# Nanobody design against an Fe-S metabolism associated domain-containing protein

The target is an Fe-S metabolism associated domain-containing protein from Pseudidiomarina taiwanensis, possibly just one domain of it.

Target sequence: MRLQVTDSHSAIQGYGQLTDFDLSALREQVRAQAPALRYLVQRSRELKANPSLQVAAHEVFGCEAQVWVRVTLDQDRVQLECYSESRVVNGLLAVLQDALNGASTEQVLAFQVQNYFTALGLADFISESRRNGLQAVVQAIQAAVRSNLANN

Starting nanobody (VHH), numbered sequentially along the chain: QVQLVESGGGSVQAGGSLRLSCAASGNLGSNYVVGWFRQAPGKEREGVAALTTGSGTTYYADSVKGRFTVSLDNAKNTVYLQMNSLKPEDTALYYCAAVPLLNVRAPRRESSWAYWGQGTQVTVSA

Every structure and outcome here is a computational prediction, and no binding has been measured.

## 1. L101->Q and R109->N

Both mutations lie in the nanobody's CDR3. L101 rests against E28, Q29 and A32 on a target helix, and its backbone hydrogen-bonds to Q29, while R109 has no stable contact with the target.

Predicted binding is much weaker than for the starting design, which remains the current lead. The model cannot place this candidate reliably, so its contacts are unknown. A polar glutamine may be a poor cover for the helix surface under the leucine, though the change at 109 could also contribute.

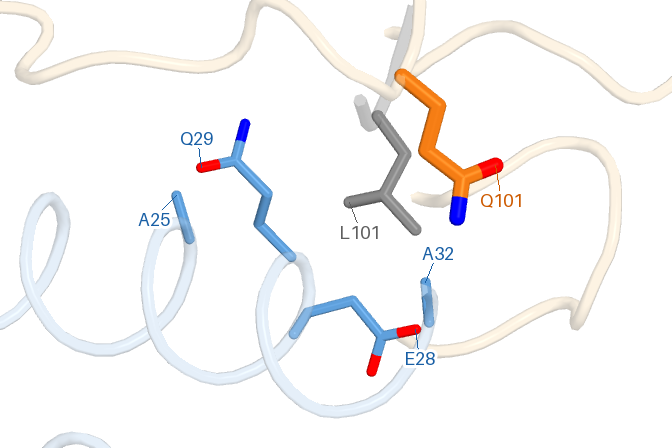
L101->Q beside target A25, E28, Q29 and A32, with the old side chain in gray, the new one in orange and target residues in blue. Each close-up shows one of several predicted models, with close polar atoms joined by dashes; the description keeps to bonds found in a majority of the models.

## 2. L101->I and V104->A

Isoleucine keeps the size and hydrophobicity of the leucine lying on target E28, Q29 and A32, but branches closer to the backbone. V104, also in CDR3, touches target A25 and makes a backbone hydrogen bond to Q29.

The candidate ranks lower than the current lead, and its pose is uncertain. The different branching at 101 may fit the helix less well, but its effect cannot be separated from the shortening at 104.

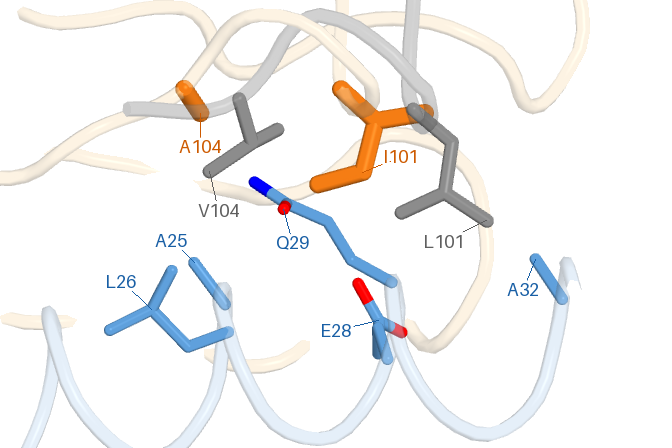
L101->I and V104->A with target A25, L26, E28, Q29 and A32.

## 3. L101->I and L102->T

The same isoleucine is paired with a threonine next door. The nanobody's L102 leans on target Q33 and, like L101, hydrogen-bonds to Q29 through its backbone.

By the model, this pair is less likely to bind than the current lead. No dependable pose emerges. Two adjacent beta-branched residues could disturb the stretch of backbone that holds Q29, and threonine offers Q33 less nonpolar surface.

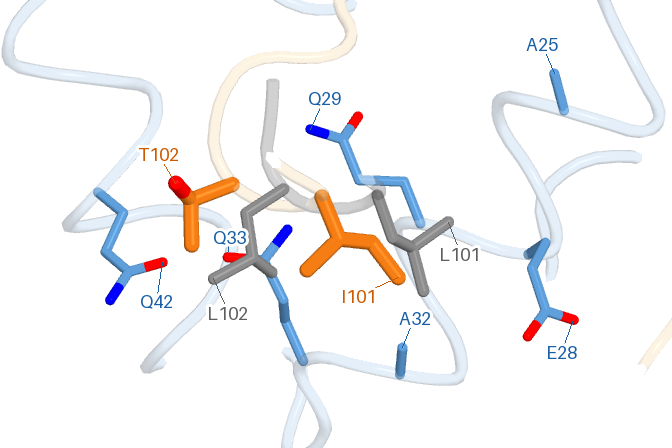
L101->I and L102->T with target A25, E28, Q29, A32, Q33 and Q42.

## 4. T57->M and L101->F

T57 in CDR2 only grazes target S24 and E28. It becomes a longer methionine, while an aromatic ring replaces the leucine over target E28, Q29 and A32.

The candidate scores below the current lead, with no trustworthy placement on the target. Phenylalanine is hydrophobic but may be too broad and rigid for this spot. The methionine's share is unknown.

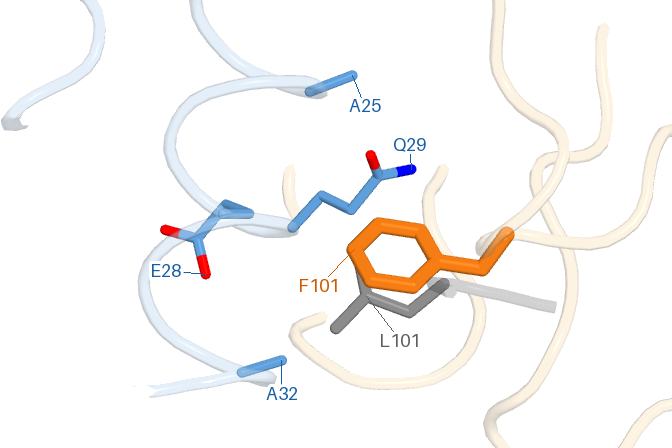
L101->F with target A25, E28, Q29 and A32.

## 5. L101->M and L102->T

A flexible methionine replaces the leucine on target E28, Q29 and A32, and threonine again replaces the one on target Q33.

Predicted binding is weaker, and the binding geometry is unresolved. Since L102->T accompanies both isoleucine and methionine, it could account for both setbacks. Position 101 may also prefer the particular shape of leucine.

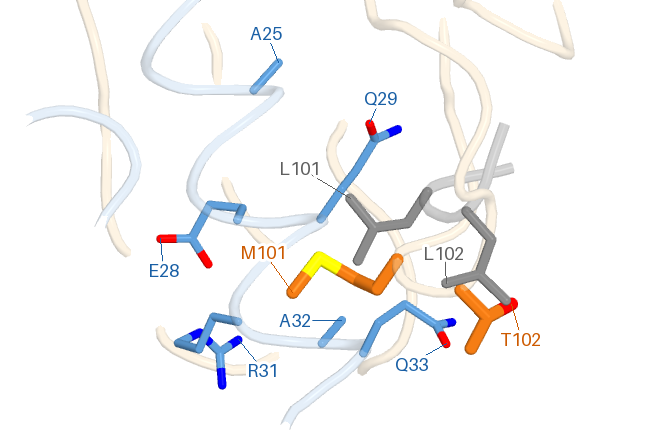
L101->M and L102->T with target A25, E28, Q29, R31, A32 and Q33.

## 6. T52->R and L101->K

T52 in CDR2 and L101 in CDR3 both touch target E28, so these mutations put two positive charges near an acidic side chain.

The candidate ranks far lower than the current lead. The model settles on no pose, leaving no evidence for a salt bridge. Two long, charged side chains may crowd the helix, and lysine gives up the compact nonpolar contact of leucine.

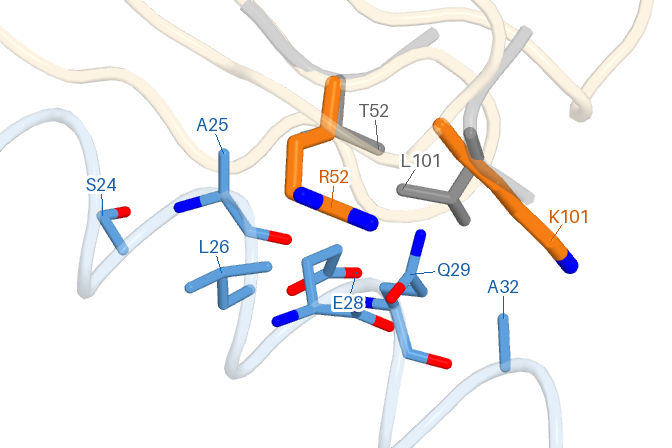
L101->K and T52->R, overlaid on the earlier design's pose, with target S24, A25, L26, E28, Q29 and A32.

## 7. S55->D and L101->N

S55 in CDR2 hydrogen-bonds to target E28, and L101 covers the same glutamate along with Q29 and A32.

This candidate scores far below the current lead and cannot be positioned with confidence. Aspartate would probably repel E28, and asparagine removes hydrophobic surface. Polar or charged replacements at 101 accompany larger drops than nonpolar ones, which suggests a need for hydrophobicity, although each comes with a second mutation.

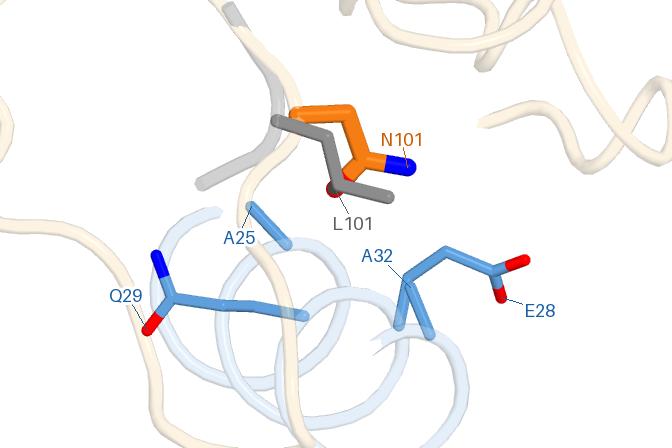
L101->N, overlaid on the earlier design's pose, with target A25, E28, Q29 and A32.

## 8. A106->T and P107->V

Further along CDR3, A106 touches target L18 and D22, and P107 sits against Q17 in a target loop.

Predicted binding is much stronger, and this candidate becomes the current lead. The pose shifts. T106 hydrogen-bonds to target D22, while V107 meets target F21 and forms a backbone hydrogen bond to D22. The nanobody's V33 now reaches F21, and its T52 trades E28 for F21 and A25. Its Y59 loses target D20, and its L101 loses A32.

Removing proline frees a backbone NH and loosens the loop, which plausibly lets it engage D22 and help enclose F21. Neither mutation is tested alone, so the gain belongs to the pair.

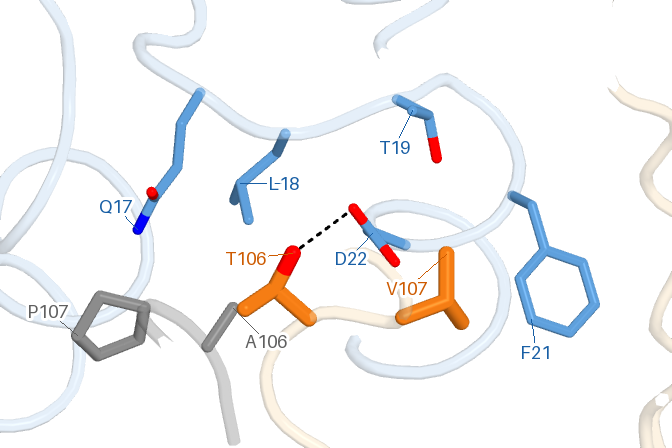
P107->V and A106->T, with the old binder overlaid on the new pose, beside target Q17, L18, T19, F21 and D22.

## 9. Y59->N and R105->W

In the current lead, Y59 of CDR2 lies against target F21. R105 of CDR3 forms salt bridges with target E46 and D98, hydrogen-bonds to Q29, and presses against D98 and the like-charged R43.

The candidate is far less likely to bind, by the model, and is dropped. Its pose is too uncertain to read. It probably suffers on two fronts, since asparagine takes an aromatic partner from F21 and tryptophan cannot form salt bridges.

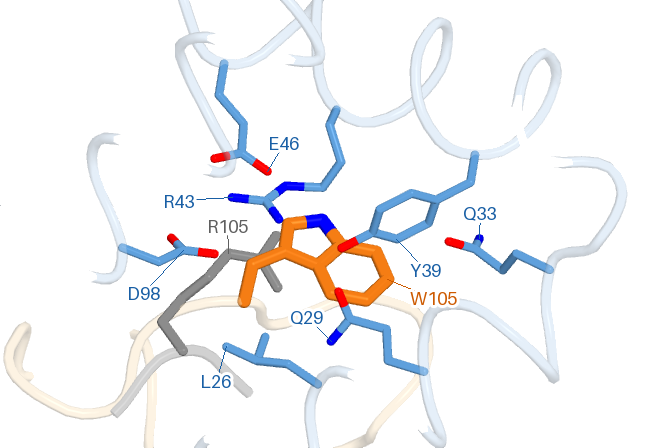
R105->W, overlaid on the earlier design's pose, with target L26, Q29, Q33, Y39, R43, E46 and D98.

## 10. T106->I

This mutation replaces the threonine hydroxyl, which hydrogen-bonds to target D22, with a larger nonpolar branch.

The candidate ranks higher and takes over as the current lead. I106 nestles against target Q17 and L18, and the nanobody's R108 gains a salt bridge to D22. The threonine hydrogen bond is therefore dispensable. Isoleucine likely helps by covering more of the target loop while leaving D22 to a charged partner.

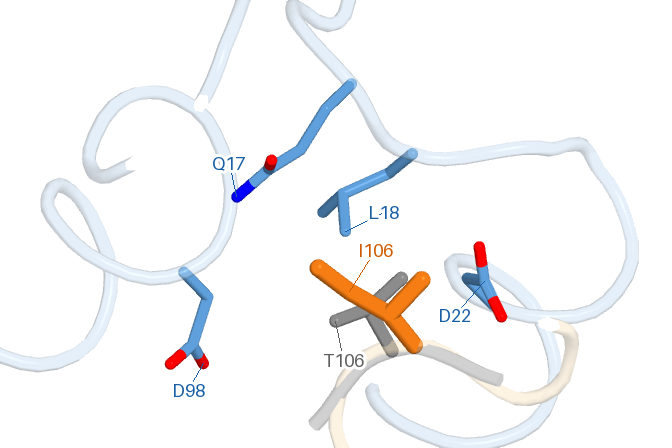
T106->I with target Q17, L18, D22 and D98.

## 11. R105->Y and R108->K

Two CDR3 arginines change together. R105 bridges target E46 and D98 and hydrogen-bonds to Q29, while R108 pairs with target D22 and hydrogen-bonds to the backbone of Q17.

Predicted binding is much weaker than for the current lead. Y105 contacts target R43 and D98 and hydrogen-bonds to E46, but makes no salt bridge. K108 only brushes target T19. Keeping the charge at 108 does not preserve its contacts, perhaps because lysine lacks arginine's spread of hydrogen bond donors. Either loss could drive the drop.

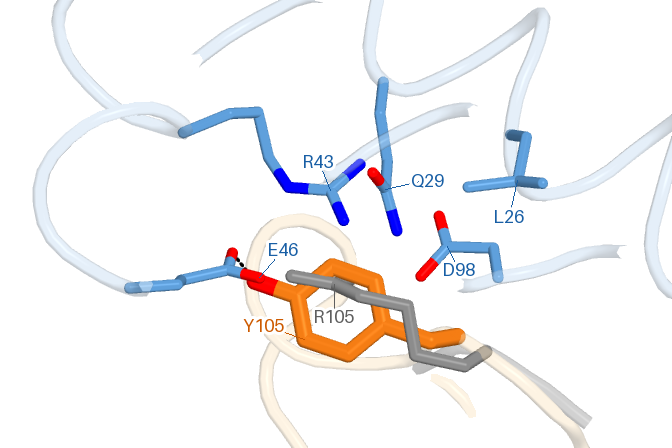
R105->Y with target L26, Q29, R43, E46 and D98.

## 12. V104->A and V107->L

V104 holds target Q29 through a backbone hydrogen bond. V107 touches target F21, and its backbone bonds to D22.

The candidate scores above the current lead and replaces it. A104 and L107 keep those same interactions, while I106 loses touch with target L18, so the contacts do not explain the gain. Leucine may simply fit F21 better. Alanine at 104 is tolerated here, which hints that L101->I is the problem in candidate 2, though the pose has since shifted.

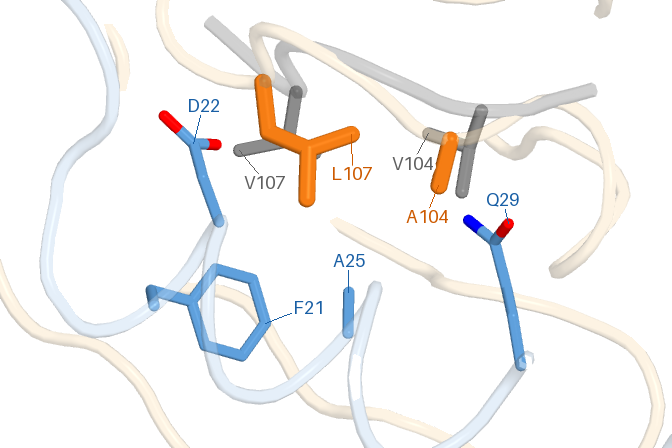
V107->L and V104->A with target F21, D22, A25 and Q29.

## 13. R105->G

Glycine removes the whole side chain that pairs with target E46 and D98, hydrogen-bonds to Q29 and sits near the positive R43.

The candidate ranks far lower, leaving the current lead in place. G105 makes only a faint contact with target D22. This single mutation shows that the prediction depends heavily on R105. Its salt bridges apparently outweigh any repulsion from R43, and glycine may also make the loop too flexible.

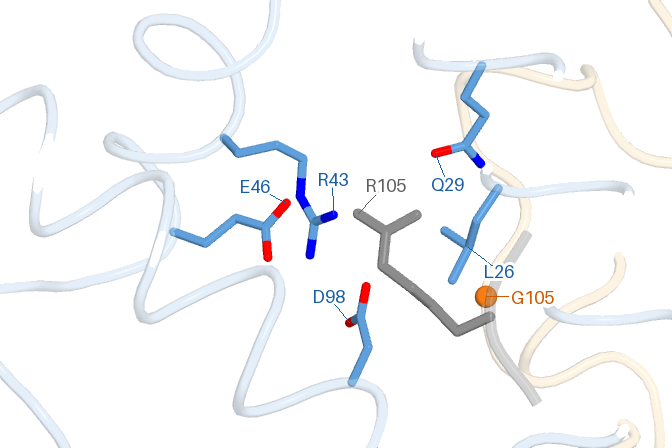
R105->G with target L26, Q29, R43, E46 and D98.

## 14. T52->R and L107->V

In the current lead, T52 touches target F21 and E28 and hydrogen-bonds to E28. L107, which contacts target F21 and bonds to D22 through its backbone, reverts to valine.

By the model, the candidate is less likely to bind, and it is not kept. R52 still touches F21, but hydrogen-bonds to the side chain and backbone of target S24 instead of pairing with E28. The nanobody's S55 loses its hydrogen bonds to E28, and its L101 loses side-chain contact with Q29. V107 retains the contacts of leucine.

New contacts from R105 to target R43, I106 to target L18 and R109 to the backbone of target N101 do not compensate. Arginine seems too long for position 52, consistent with candidate 6, but the reversion may also carry a cost.

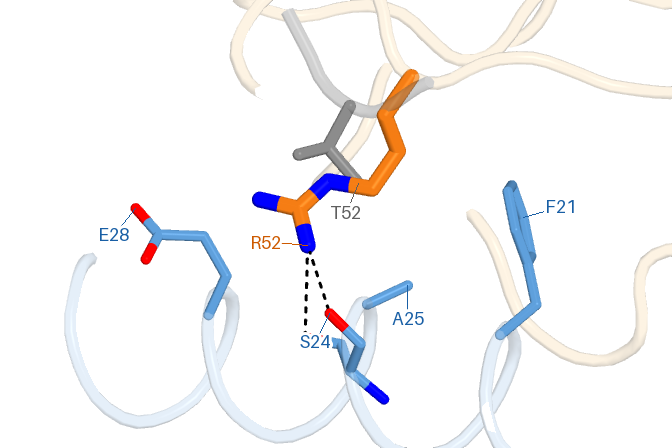
T52->R with target F21, S24, A25 and E28.

## 15. L102->Q and R105->Y

L102 lies across target Q29 and Q33. R105 supplies the salt bridges to target E46 and D98 and a hydrogen bond to Q29.

This candidate scores far below the current lead. Q102 hardly reaches the two target glutamines, and Y105 keeps only a contact with D98. Every replacement tried at 105 removes the positive charge and comes with a large drop, so the lost salt bridges are a likely cause. The looser contact at 102 may add to it.

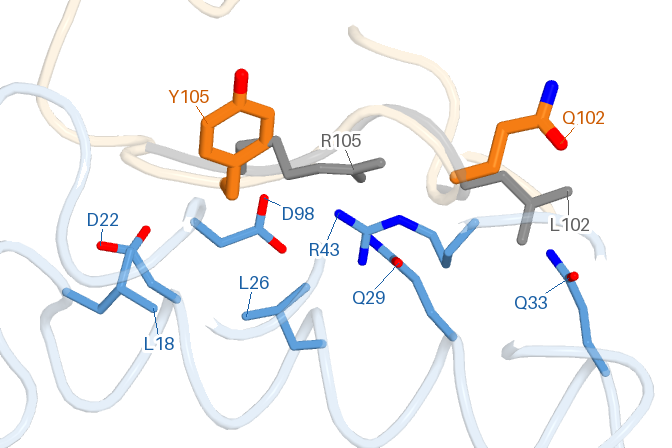
R105->Y and L102->Q with target L18, D22, L26, Q29, Q33, R43 and D98.

## The resulting design

The best design overall is candidate 12, which differs from the start by V104->A, A106->I and P107->L. It ranks far higher than the starting nanobody, and its interface is predicted with confidence.

Final sequence: QVQLVESGGGSVQAGGSLRLSCAASGNLGSNYVVGWFRQAPGKEREGVAALTTGSGTTYYADSVKGRFTVSLDNAKNTVYLQMNSLKPEDTALYYCAAVPLLNARILRRESSWAYWGQGTQVTVSA

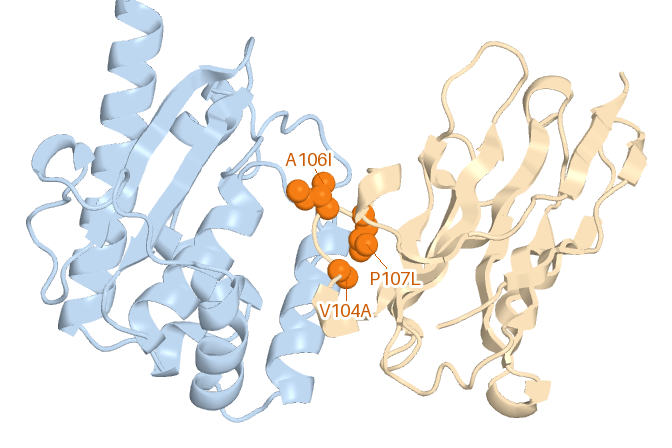
The whole final complex, with the target in pale blue, the nanobody in pale orange and the side chains that differ from the start as orange spheres.

## What the target wants from a binder

The predictions favor a binder that surrounds target F21, here with V33, A50, T52, T57, Y59 and L107, and that places an arginine at 105 between target E46 and D98. Nonpolar residues suit 106 and 107, with isoleucine against target Q17 and leucine against F21, where the backbone also bonds to D22. The nanobody's R108 and R109 add hydrogen bonds to target Q17.

Along the target helix, the model prefers the original leucines at 101 and 102, covering A25, E28, Q29 and Q33, although neither is mutated alone. Backbone hydrogen bonds from 101 and 104 hold target Q29, and alanine is enough at 104. Small hydroxyl side chains at 52 and 55 suit target E28.

Above all, the predictions argue against losing the arginine at 105. On the less direct evidence of paired mutations, they also disfavor polar residues at 101 and 102, arginine at 52, an acidic residue at 55, asparagine at 59, lysine at 108 and proline at 107.